Nanobody design against a Bradyrhizobium PepSY domain-containing protein

The target was a PepSY domain-containing protein from Bradyrhizobium, possibly one domain of it: MRVTAVAMLISTAASAATVAREDDRERRDAVRRAVEAGDVLPLSQILPRLRGRVAGDVTGIDVERQRGRWRYEFRVIGRDGRVREVYVDARSGEIERIEEK

The starting nanobody, numbered sequentially along its chain: QVQLVESGGGLVQPGGSLRLSCAASGSDFIILASGWYRQAPGKQRELVAHISYSGNTNYADSVKGRFTISRDNAKNTVYLQMNSLKPEDTAVYYCNELYAYANGLAPGGSLDGTSWGQGTQVTVSS

Structure prediction before any mutation:
Amino acid sequence: MRVTAVAMLISTAASAATVAREDDRERRDAVRRAVEAGDVLPLSQILPRLRGRVAGDVTGIDVERQRGRWRYEFRVIGRDGRVREVYVDARSGEIERIEEK
Amino acid sequence: QVQLVESGGGLVQPGGSLRLSCAASGSDFIILASGWYRQAPGKQRELVAHISYSGNTNYADSVKGRFTISRDNAKNTVYLQMNSLKPEDTAVYYCNELYAYANGLAPGGSLDGTSWGQGTQVTVSS
């Protein structure tokens, strides 16, 4: 990562505090329960695997549940400055898709 | 939330050395990138050194060859070894960490966040 303010620009998005806090807590609880139940691999297991398969540095991480499945989304910036979105099945840890941005 | 504590600052003569440490504490987090910044009186805060998740380092031109950033992932601690110190290096030094929540989400659905330490003073004077 370079001597830019890019990392700081990614840090947060302001939103309605009360509603955002409740939604965020509910989502955190759901992800935590999924990890405890074995339905989602924790980031501590996923990130080392991703390093070996996708060149670059992770600058953002998200998780979503779609059609009953959990999916990690990683923003990766390569040495060439290109941004990739990497989609990982959270249960298996397998990469489902890589999109150039 | 990840809390950062800088240490290792102090008064040193020109040509001397100091080692700064930034210890990250909290639970369920993974450090993605770390940086050291400094702010001298009357100046804007500037990047000094940065180390990425993959271990790539970057340095400000003014410190190349004299400063080394490193990280101990087992201790969640980032270091700045400062050699051949000059009066121009006098500033408050701050660490900054980009981190991920291992089992939670930041506001807005992201699994990452940033933190700053409170700073440690480095004074290089005869």
């Amino acid at each position: 990562m370079r001597v830019t303010a890019v990392a700081m620009l990614i840090s947060t998005a302001a939103s309605a505090a009360t509603v955002a806090r409740e939604d965020d807590r509910e989502r955190r609880d759901a992800v935590r329960r999924a990890v405890e139940a074995g339905d989602v691999l924790p980031l501590s297991q996923i990130l080392p695997r991703l390093r070996g398969r996708v060149a670059g540095d992770v600058t953002g991480i998200d998780v979503e549940r779609q059609r009953g499945r959990w999916r990690y989304e990683f923003r990766v910036i390569g040495r060439d400055g290109r941004v990739r979105e990497v989609y990982v099945d959270a249960r298996s840890g397998e990469i489902e898709r890589i999109e150039e941005k | 939330q990840v809390q950062l504590v800088e240490s290792g600052g102090g008064l040193v003569q020109p040509g001397g050395s100091l080692r700064l440490s930034c210890a990250a504490s909290g639970s369920d987090f993974i450090i993605l990138a770390s940086g050291w910044y400094r702010q001298a009186p009357g100046k804007q805060r500037e990047l000094v050194a940065h180390i990425s998740y993959s271990g790539n380092t970057n340095y400000a031109d003014s410190v190349k060859g004299r400063f080394t950033i490193s990280r101990d992932n087992a201790k969640n601690t980032v270091y700045l070894q400062m050699n051949s110190l000059k009066p121009e290096d006098t500033a408050v030094y701050y660490c900054n960490e980009l981190y991920a929540y291992a089992n939670g989400l930041a506001p807005g659905g992201s699994l990452d966040g940033t933190s700053w330490g409170q700073g440690t003073q480095v004074t290089v004077s005869s």

All structures and binding effects described here came from computational prediction, and none was measured in an experiment.

The first candidate changed binder Ser54 to Asp in CDR2 and was predicted to bind more weakly than the starting nanobody, which remained the parent sequence. Ser54 had hydrogen bonded to target Asp57 through both backbone and side chain. With Asp54 the binder could not be placed reliably, so repulsion between the two carboxylates was only a possible explanation.

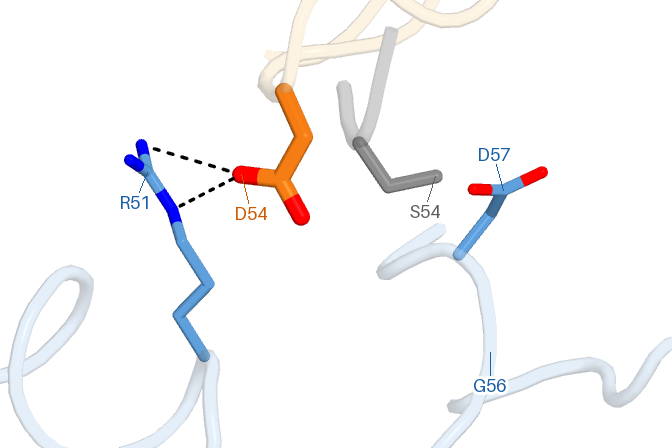
Binder Ser54 to Asp with target Arg51, Gly56 and Asp57, showing the old side chain in gray, the new one in orange and target residues in blue. In every panel, a dashed line is a polar contact in that particular model; the text follows the consensus of the predictions, so the two can differ.

Changing binder Asn103 to Ser in CDR3 was computed to be unfavorable, and the replacement was dropped. Asn103 had only grazed target Val31, Val35 and Pro42, and the variant's binding geometry was uncertain. The contacts did not explain the loss.

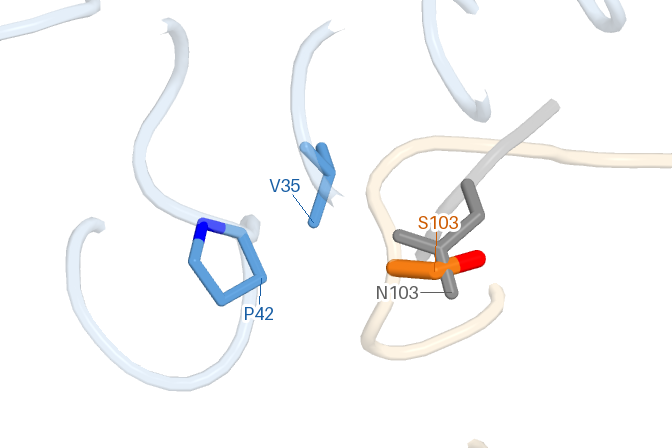
Binder Asn103 to Ser with target Val35 and Pro42.

The next candidate combined binder Asn56 to Leu in CDR2 with Gly108 to Asp in CDR3, and was predicted to bind more tightly. Position 56 stayed in marginal contact with target Asp57 and Arg79. Gly108 had lacked a consistent partner, whereas Asp108 made a backbone hydrogen bond to target Arg28, whose positive charge may also have suited a nearby acid. Binder Ile30 lost its packing against target Leu43. This candidate could not separate the two replacements, and both entered the parent sequence.

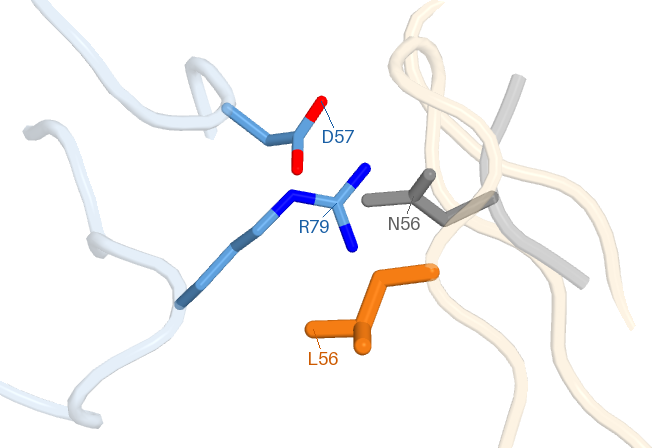
Binder Asn56 to Leu with target Asp57 and Arg79.

Binder Ala100 to Phe, in CDR3, was predicted to weaken binding greatly and was not kept. Ala100 had rested lightly against target Leu43, Leu47 and Ile61. These hydrophobic neighbors would suit a phenyl ring chemically, but no dependable complex emerged, perhaps because there was too little room.

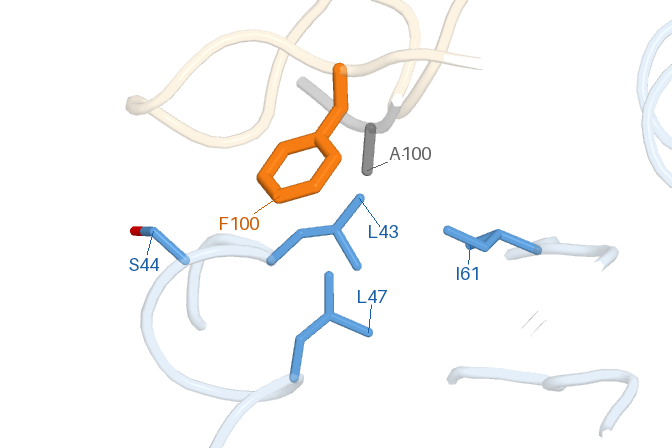
Binder Ala100 to Phe with target Leu43, Ser44, Leu47 and Ile61.

Binder Ala102 to Val, in the same loop, was computed to be highly unfavorable, so alanine stayed. Its backbone had hydrogen bonded to the backbones of target Leu43 and Ser44, at the start of a helix. The variant had no trustworthy placement, but a branched side chain plausibly obstructed such a close approach of the main chains.

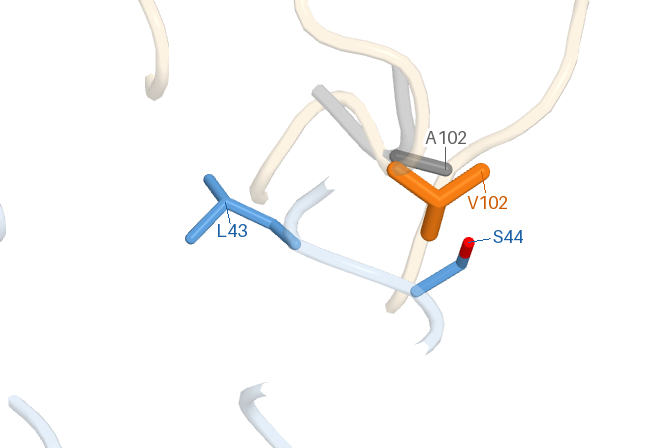
Binder Ala102 to Val with target Leu43 and Ser44, the variant superimposed on the earlier design's pose.

With binder Leu98 to Tyr in CDR3, the nanobody was predicted to bind much more tightly. Leucine had simply packed against target Thr59. Tyrosine preserved that contact and added hydrogen bonds to the backbone of target Thr59 and Gly60, suggesting that its hydroxyl satisfied polar groups along the strand that leucine could not. Binder Ala102 also gained a backbone hydrogen bond to target Ser44, and binder Asp112 settled against target Ile61. Tyr98 was carried forward.

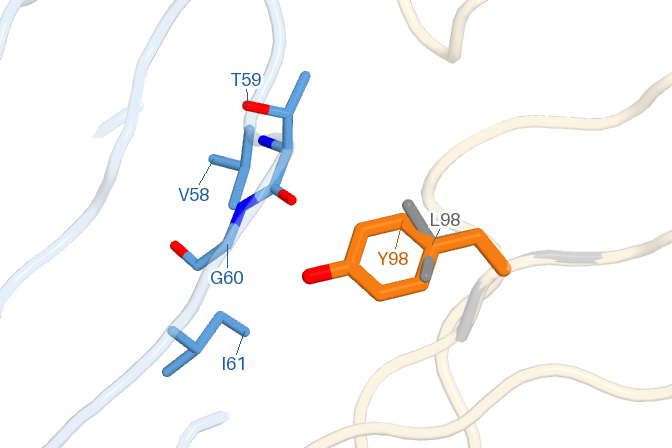
Binder Leu98 to Tyr with target Val58, Thr59, Gly60 and Ile61.

Binder Gly55 to Ser in CDR2 and Leu105 to Pro in CDR3 were together predicted to strengthen binding. Ser55 brushed target Arg79, where glycine had made no lasting contact. Leu105 had lain against target Val31 and Arg32, while Pro105 lay against Arg32 and Val35 on the same helix. Proline may have stiffened the loop in a useful shape, though neither replacement was tested alone. Both joined the parent sequence.

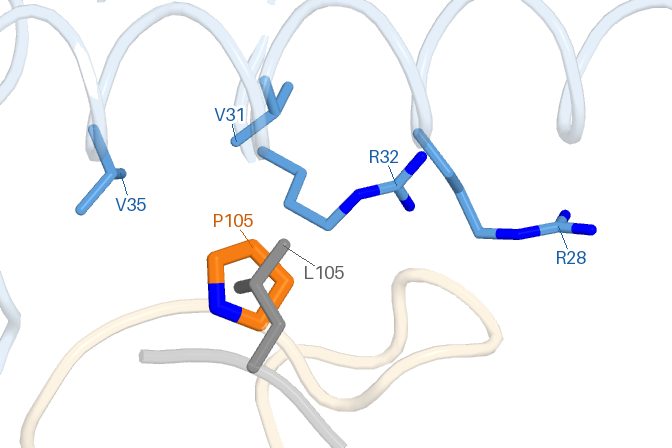
Binder Leu105 to Pro with target Arg28, Val31, Arg32 and Val35.

On this parent sequence, binder Ser54 to Asp was predicted to leave binding about the same and was not adopted. Serine's hydrogen bonds to target Asp57 and Arg79 gave way to packing against target Ala55 and Gly56 and a hydrogen bond to the Gly56 backbone. The binder shifted, its Ser52 and Tyr53 losing bonds to target Asp57 and its Pro105 leaving target Arg32. New packing may have compensated, with binder Ile30 against target Ser44 and binder Leu32 and Tyr53 against target Leu47.

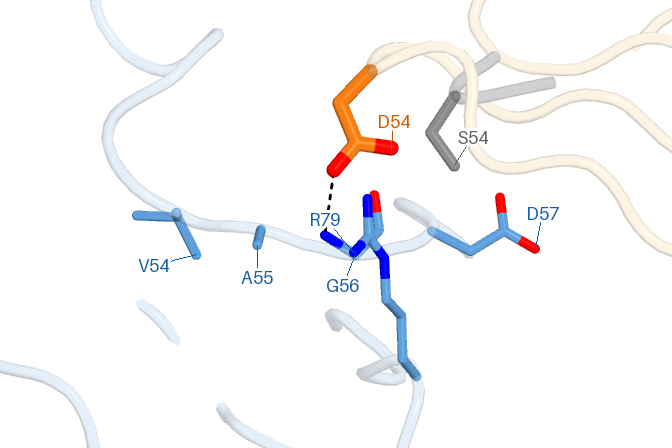
Binder Ser54 to Asp with target Ala55, Gly56, Asp57 and Arg79.

Binder Asn103 to Ser was tried again and computed to be neutral, leaving the parent sequence as it was. By now Asn103 hydrogen bonded to target Ser44, whereas the shorter serine only skimmed target Val35 and Pro42. That bond appeared dispensable in this background.

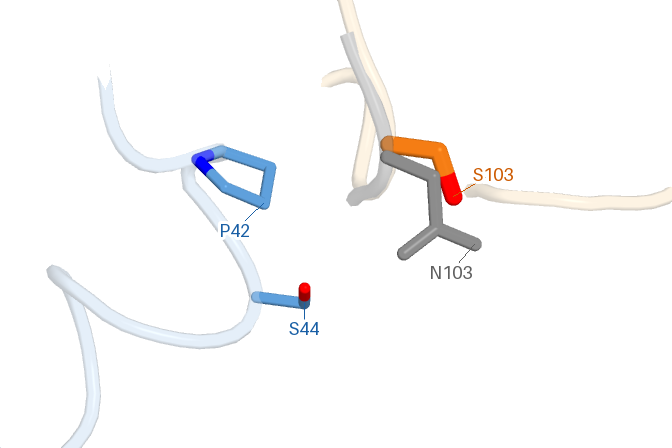
Binder Asn103 to Ser with target Pro42 and Ser44.

The candidate carrying binder Ala100 to Tyr was predicted to bind more weakly and was set aside. Tyrosine did pack against target Leu43, Leu47 and Ile61, which alanine had hardly reached. However, the binder moved, its Ile30 left target Leu47, and its Ala102 lost the backbone bond to target Leu43. Together with the Phe result, this suggested that a ring here displaced more valuable contacts.

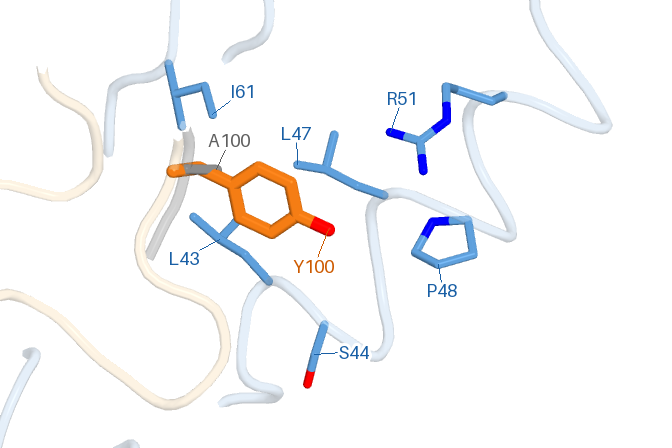
Binder Ala100 to Tyr with target Leu43, Leu47, Ile61 and nearby residues.

Pairing binder Ser54 to Asp with Leu56 to Asn made little predicted difference to binding, and neither was kept. Asp54 traded serine's hydrogen bonds for a salt bridge with target Arg79. Asn56 packed against that arginine, where leucine had only grazed target Arg2 and Arg79. Binder Ile30 gained packing with target Ser44 and binder Ala106 a backbone bond to target Arg32, while binder Tyr53 lost its bond to target Asp57. Gains and losses seemed to cancel.

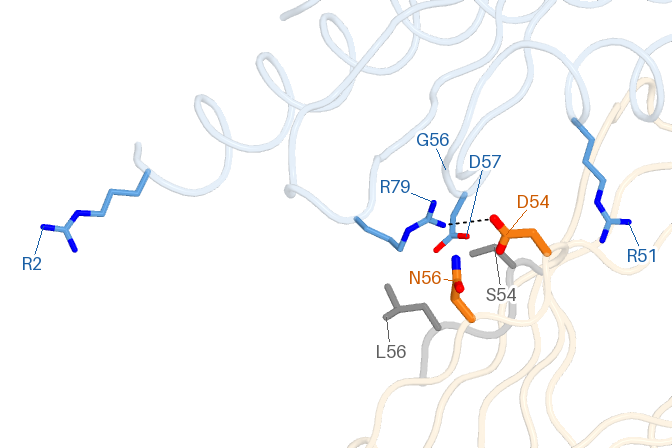
Binder Ser54 to Asp and Leu56 to Asn with target Arg2, Asp57, Arg79 and nearby residues.

Binder Ser54 to Asp with Ser55 to Asp was computed to be about neutral and was not carried forward. Asp54 left target Asp57 and Arg79 to contact target Gly56 and bond to its backbone. Position 55 exchanged a faint contact with target Arg79 for a salt bridge with target Arg51. Packing against target Ser44 and Leu47 increased as with Asp54 alone. These gains were perhaps offset by hydrogen bonds lost from binder Ser52 and Tyr53 to target Asp57, and from binder Asn103 to target Ser44.

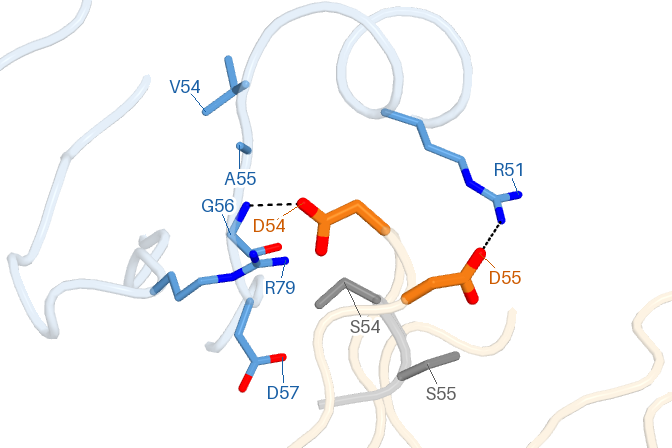
Binder Ser54 to Asp and Ser55 to Asp with target Arg51, Gly56, Asp57 and Arg79.

A candidate with binder Ser55 to Asp and Asn103 to Ser was predicted to bind about as tightly as the parent sequence, which was retained. This time Asp55 found no stable partner, so its salt bridge had probably depended on Asp54. Ser103 gave up the hydrogen bond to target Ser44, while binder Ile30 gained packing there.

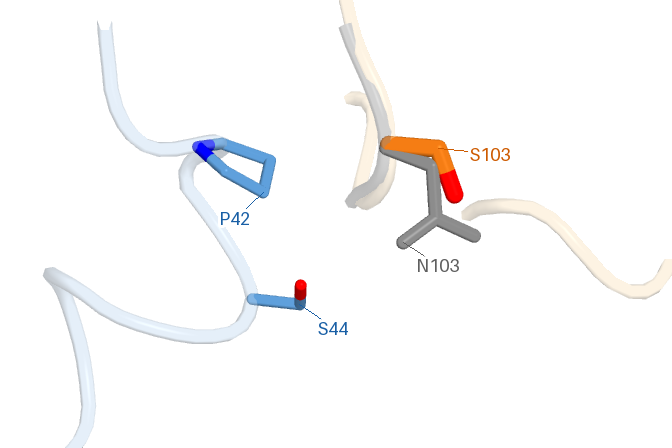
Binder Asn103 to Ser with target Pro42 and Ser44.

Binder Leu56 to Asn plus Asn103 to Ser left predicted binding essentially unchanged, and the pair was not adopted. Asn56 formed a hydrogen bond to target Arg79, while position 103 lost its bond to target Ser44 and binder Pro105 lost its packing against target Arg32.

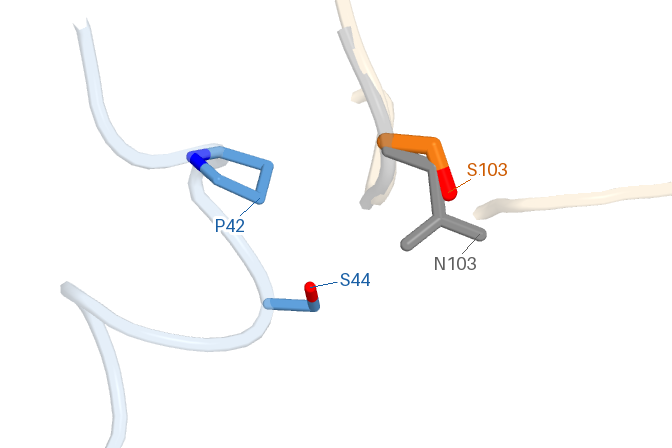
Binder Asn103 to Ser alongside target Pro42 and Ser44.

Combining binder Ser54 to Asp with Asn103 to Ser was computed to be neutral, and the parent sequence stood. Asp54 again moved to target Ala55 and Gly56, and Ser103 sat loosely by target Val35 and Pro42. The shifted binder traded hydrogen bonds to target Asp57 for packing against target Ser44 and Leu47, apparently an even exchange, although binder Leu111 also lost contact with target Tyr72.

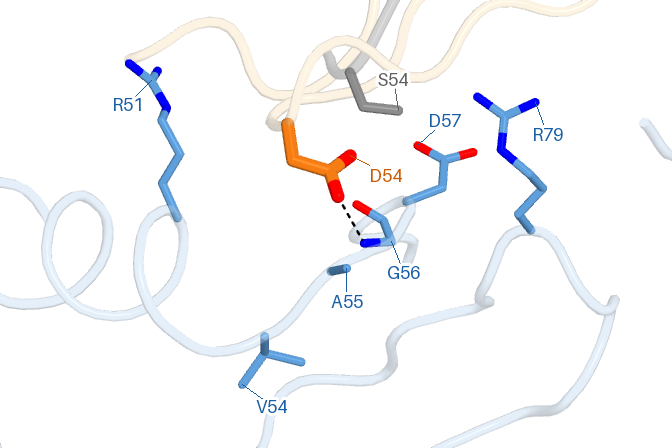
Binder Ser54 to Asp with target Ala55, Gly56, Asp57 and Arg79.

Binder Ser54 to Asp together with Gly113 to Ala in CDR3 was predicted to weaken binding sharply and was discarded. The binder shifted, leaving Asp54 only glancing contacts with target Arg51, Ala55 and Gly56. Hydrogen bonds to target Asp57 and from binder Asn103 to target Ser44 disappeared, despite added packing against target Ser44 and Leu47. Position 113 had no persistent target contact in either form. Since Asp54 alone had been neutral on this parent sequence, Ala113 was the likely cause in this pairing, possibly by restricting a loop conformation open to glycine.

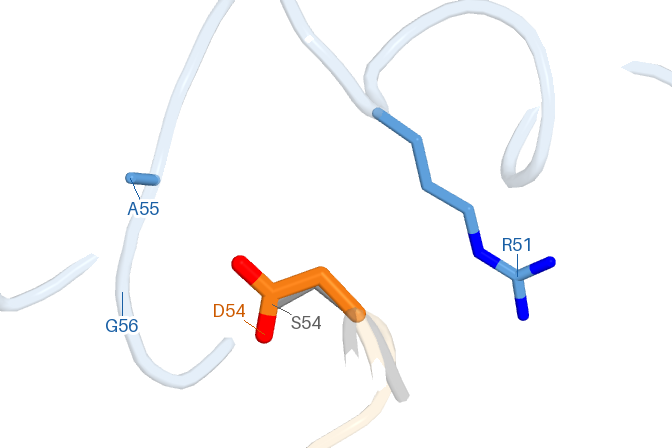
Binder Ser54 to Asp with target Arg51, Ala55 and Gly56, the old binder superimposed on the new pose.

Binder Leu56 to Asn alone was predicted to have little effect on binding, so Leu56 remained. A hydrogen bond to target Arg79 replaced slight contacts with target Arg2 and Arg79, perhaps gaining little over bonding to water. This neutral reversal hinted that Asp108 had supplied the earlier joint improvement, though the background had since changed.

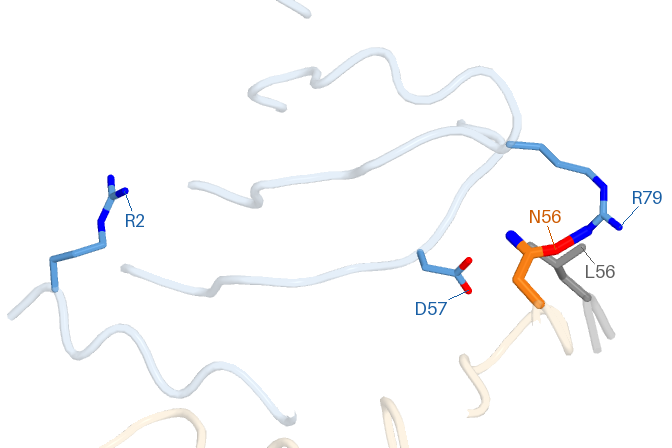
Binder Leu56 to Asn with target Arg2, Asp57 and Arg79.

Changing binder Ser52 to Tyr in CDR2 was computed to be neither favorable nor unfavorable, and serine was retained. Ser52 had both hydrogen bonded to and packed against target Asp57, whereas tyrosine only packed. Either the bond contributed little or the ring's larger surface made up for it.

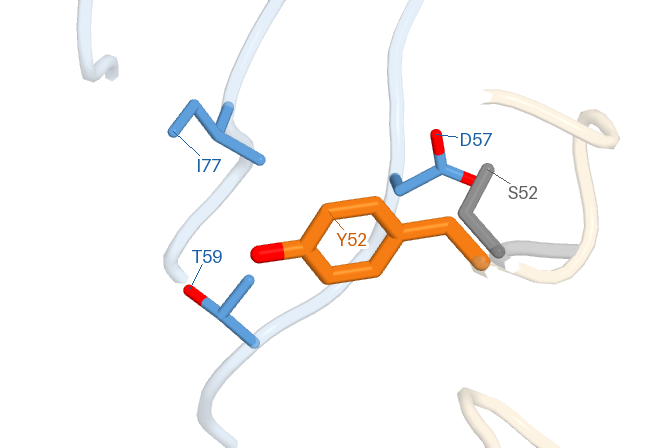
Binder Ser52 to Tyr with target Asp57, Thr59 and Ile77.

With binder Asp108 to Ser, the nanobody was predicted to bind far more weakly, and Asp108 stayed. Both residues made only slight contact with target Arg28. The binder shifted, its Ile30 gaining packing against target Ser44 and its Tyr53 a backbone bond to target Arg51. These contacts did not account for the loss, although removing a longer-range attraction to the arginine-bearing helix might have.

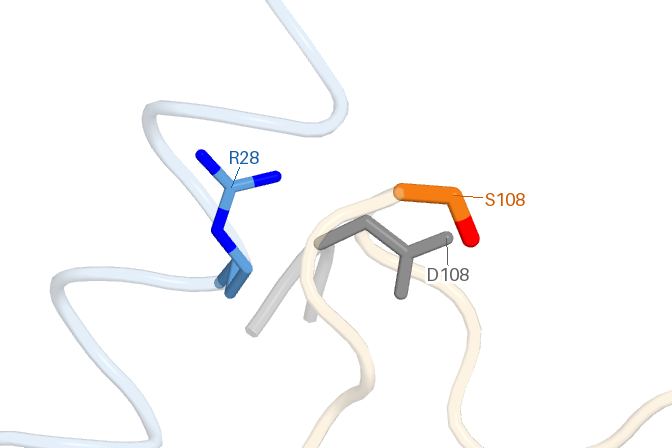
Binder Asp108 to Ser with target Arg28.

The best design overall carried binder Gly55 to Ser, Asn56 to Leu, Leu98 to Tyr, Leu105 to Pro and Gly108 to Asp. It was predicted to bind much more tightly than the starting nanobody, and its interface was modelled with confidence.

Its sequence: QVQLVESGGGLVQPGGSLRLSCAASGSDFIILASGWYRQAPGKQRELVAHISYSSLTNYADSVKGRFTISRDNAKNTVYLQMNSLKPEDTAVYYCNEYYAYANGPAPDGSLDGTSWGQGTQVTVSS

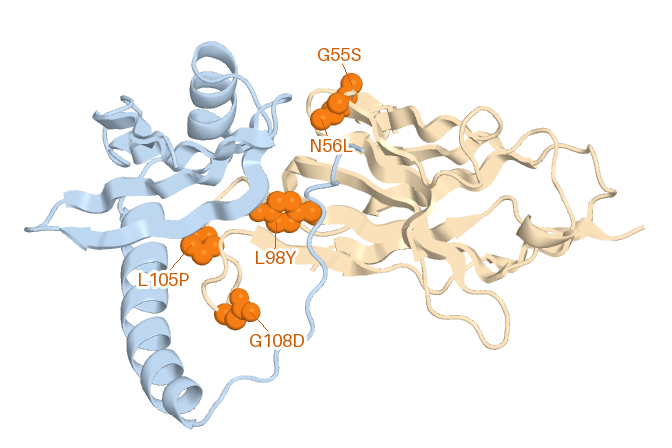
The whole final complex, with the target in pale blue, the binder in pale orange and side chains that differ from the start as orange spheres.

The predictions favored a binder whose CDR3 engaged both the target's strand and its helices. The clearest single gain was tyrosine at binder position 98, reaching the backbone of target Thr59 and Gly60. Binder Leu111 lay against target Leu43, Ile61, Asp62, Val63 and Tyr72, and binder Asp112 bonded to the backbone of target Ile61, though neither was varied. Small alanines at binder positions 100 and 102 suited the close approach to target Leu43 and Ser44. An acidic side chain was preferred at binder position 108, near target Arg28. Binder Pro105, against target Arg32 and Val35, was favored jointly with binder Ser55.

In CDR2, binder Ser52, Tyr53 and Ser54 hydrogen bonded to target Asp57. This loop tolerated several replacements in the later parent sequence, but new salt bridges there brought no predicted gain. Binder Asp54 and Ser103 were each unfavorable at the start and merely neutral later. The predictions argued most clearly against aromatic rings at binder position 100, valine at 102, exchanging the acid at 108 for serine and, at least alongside Asp54, alanine in place of Gly113.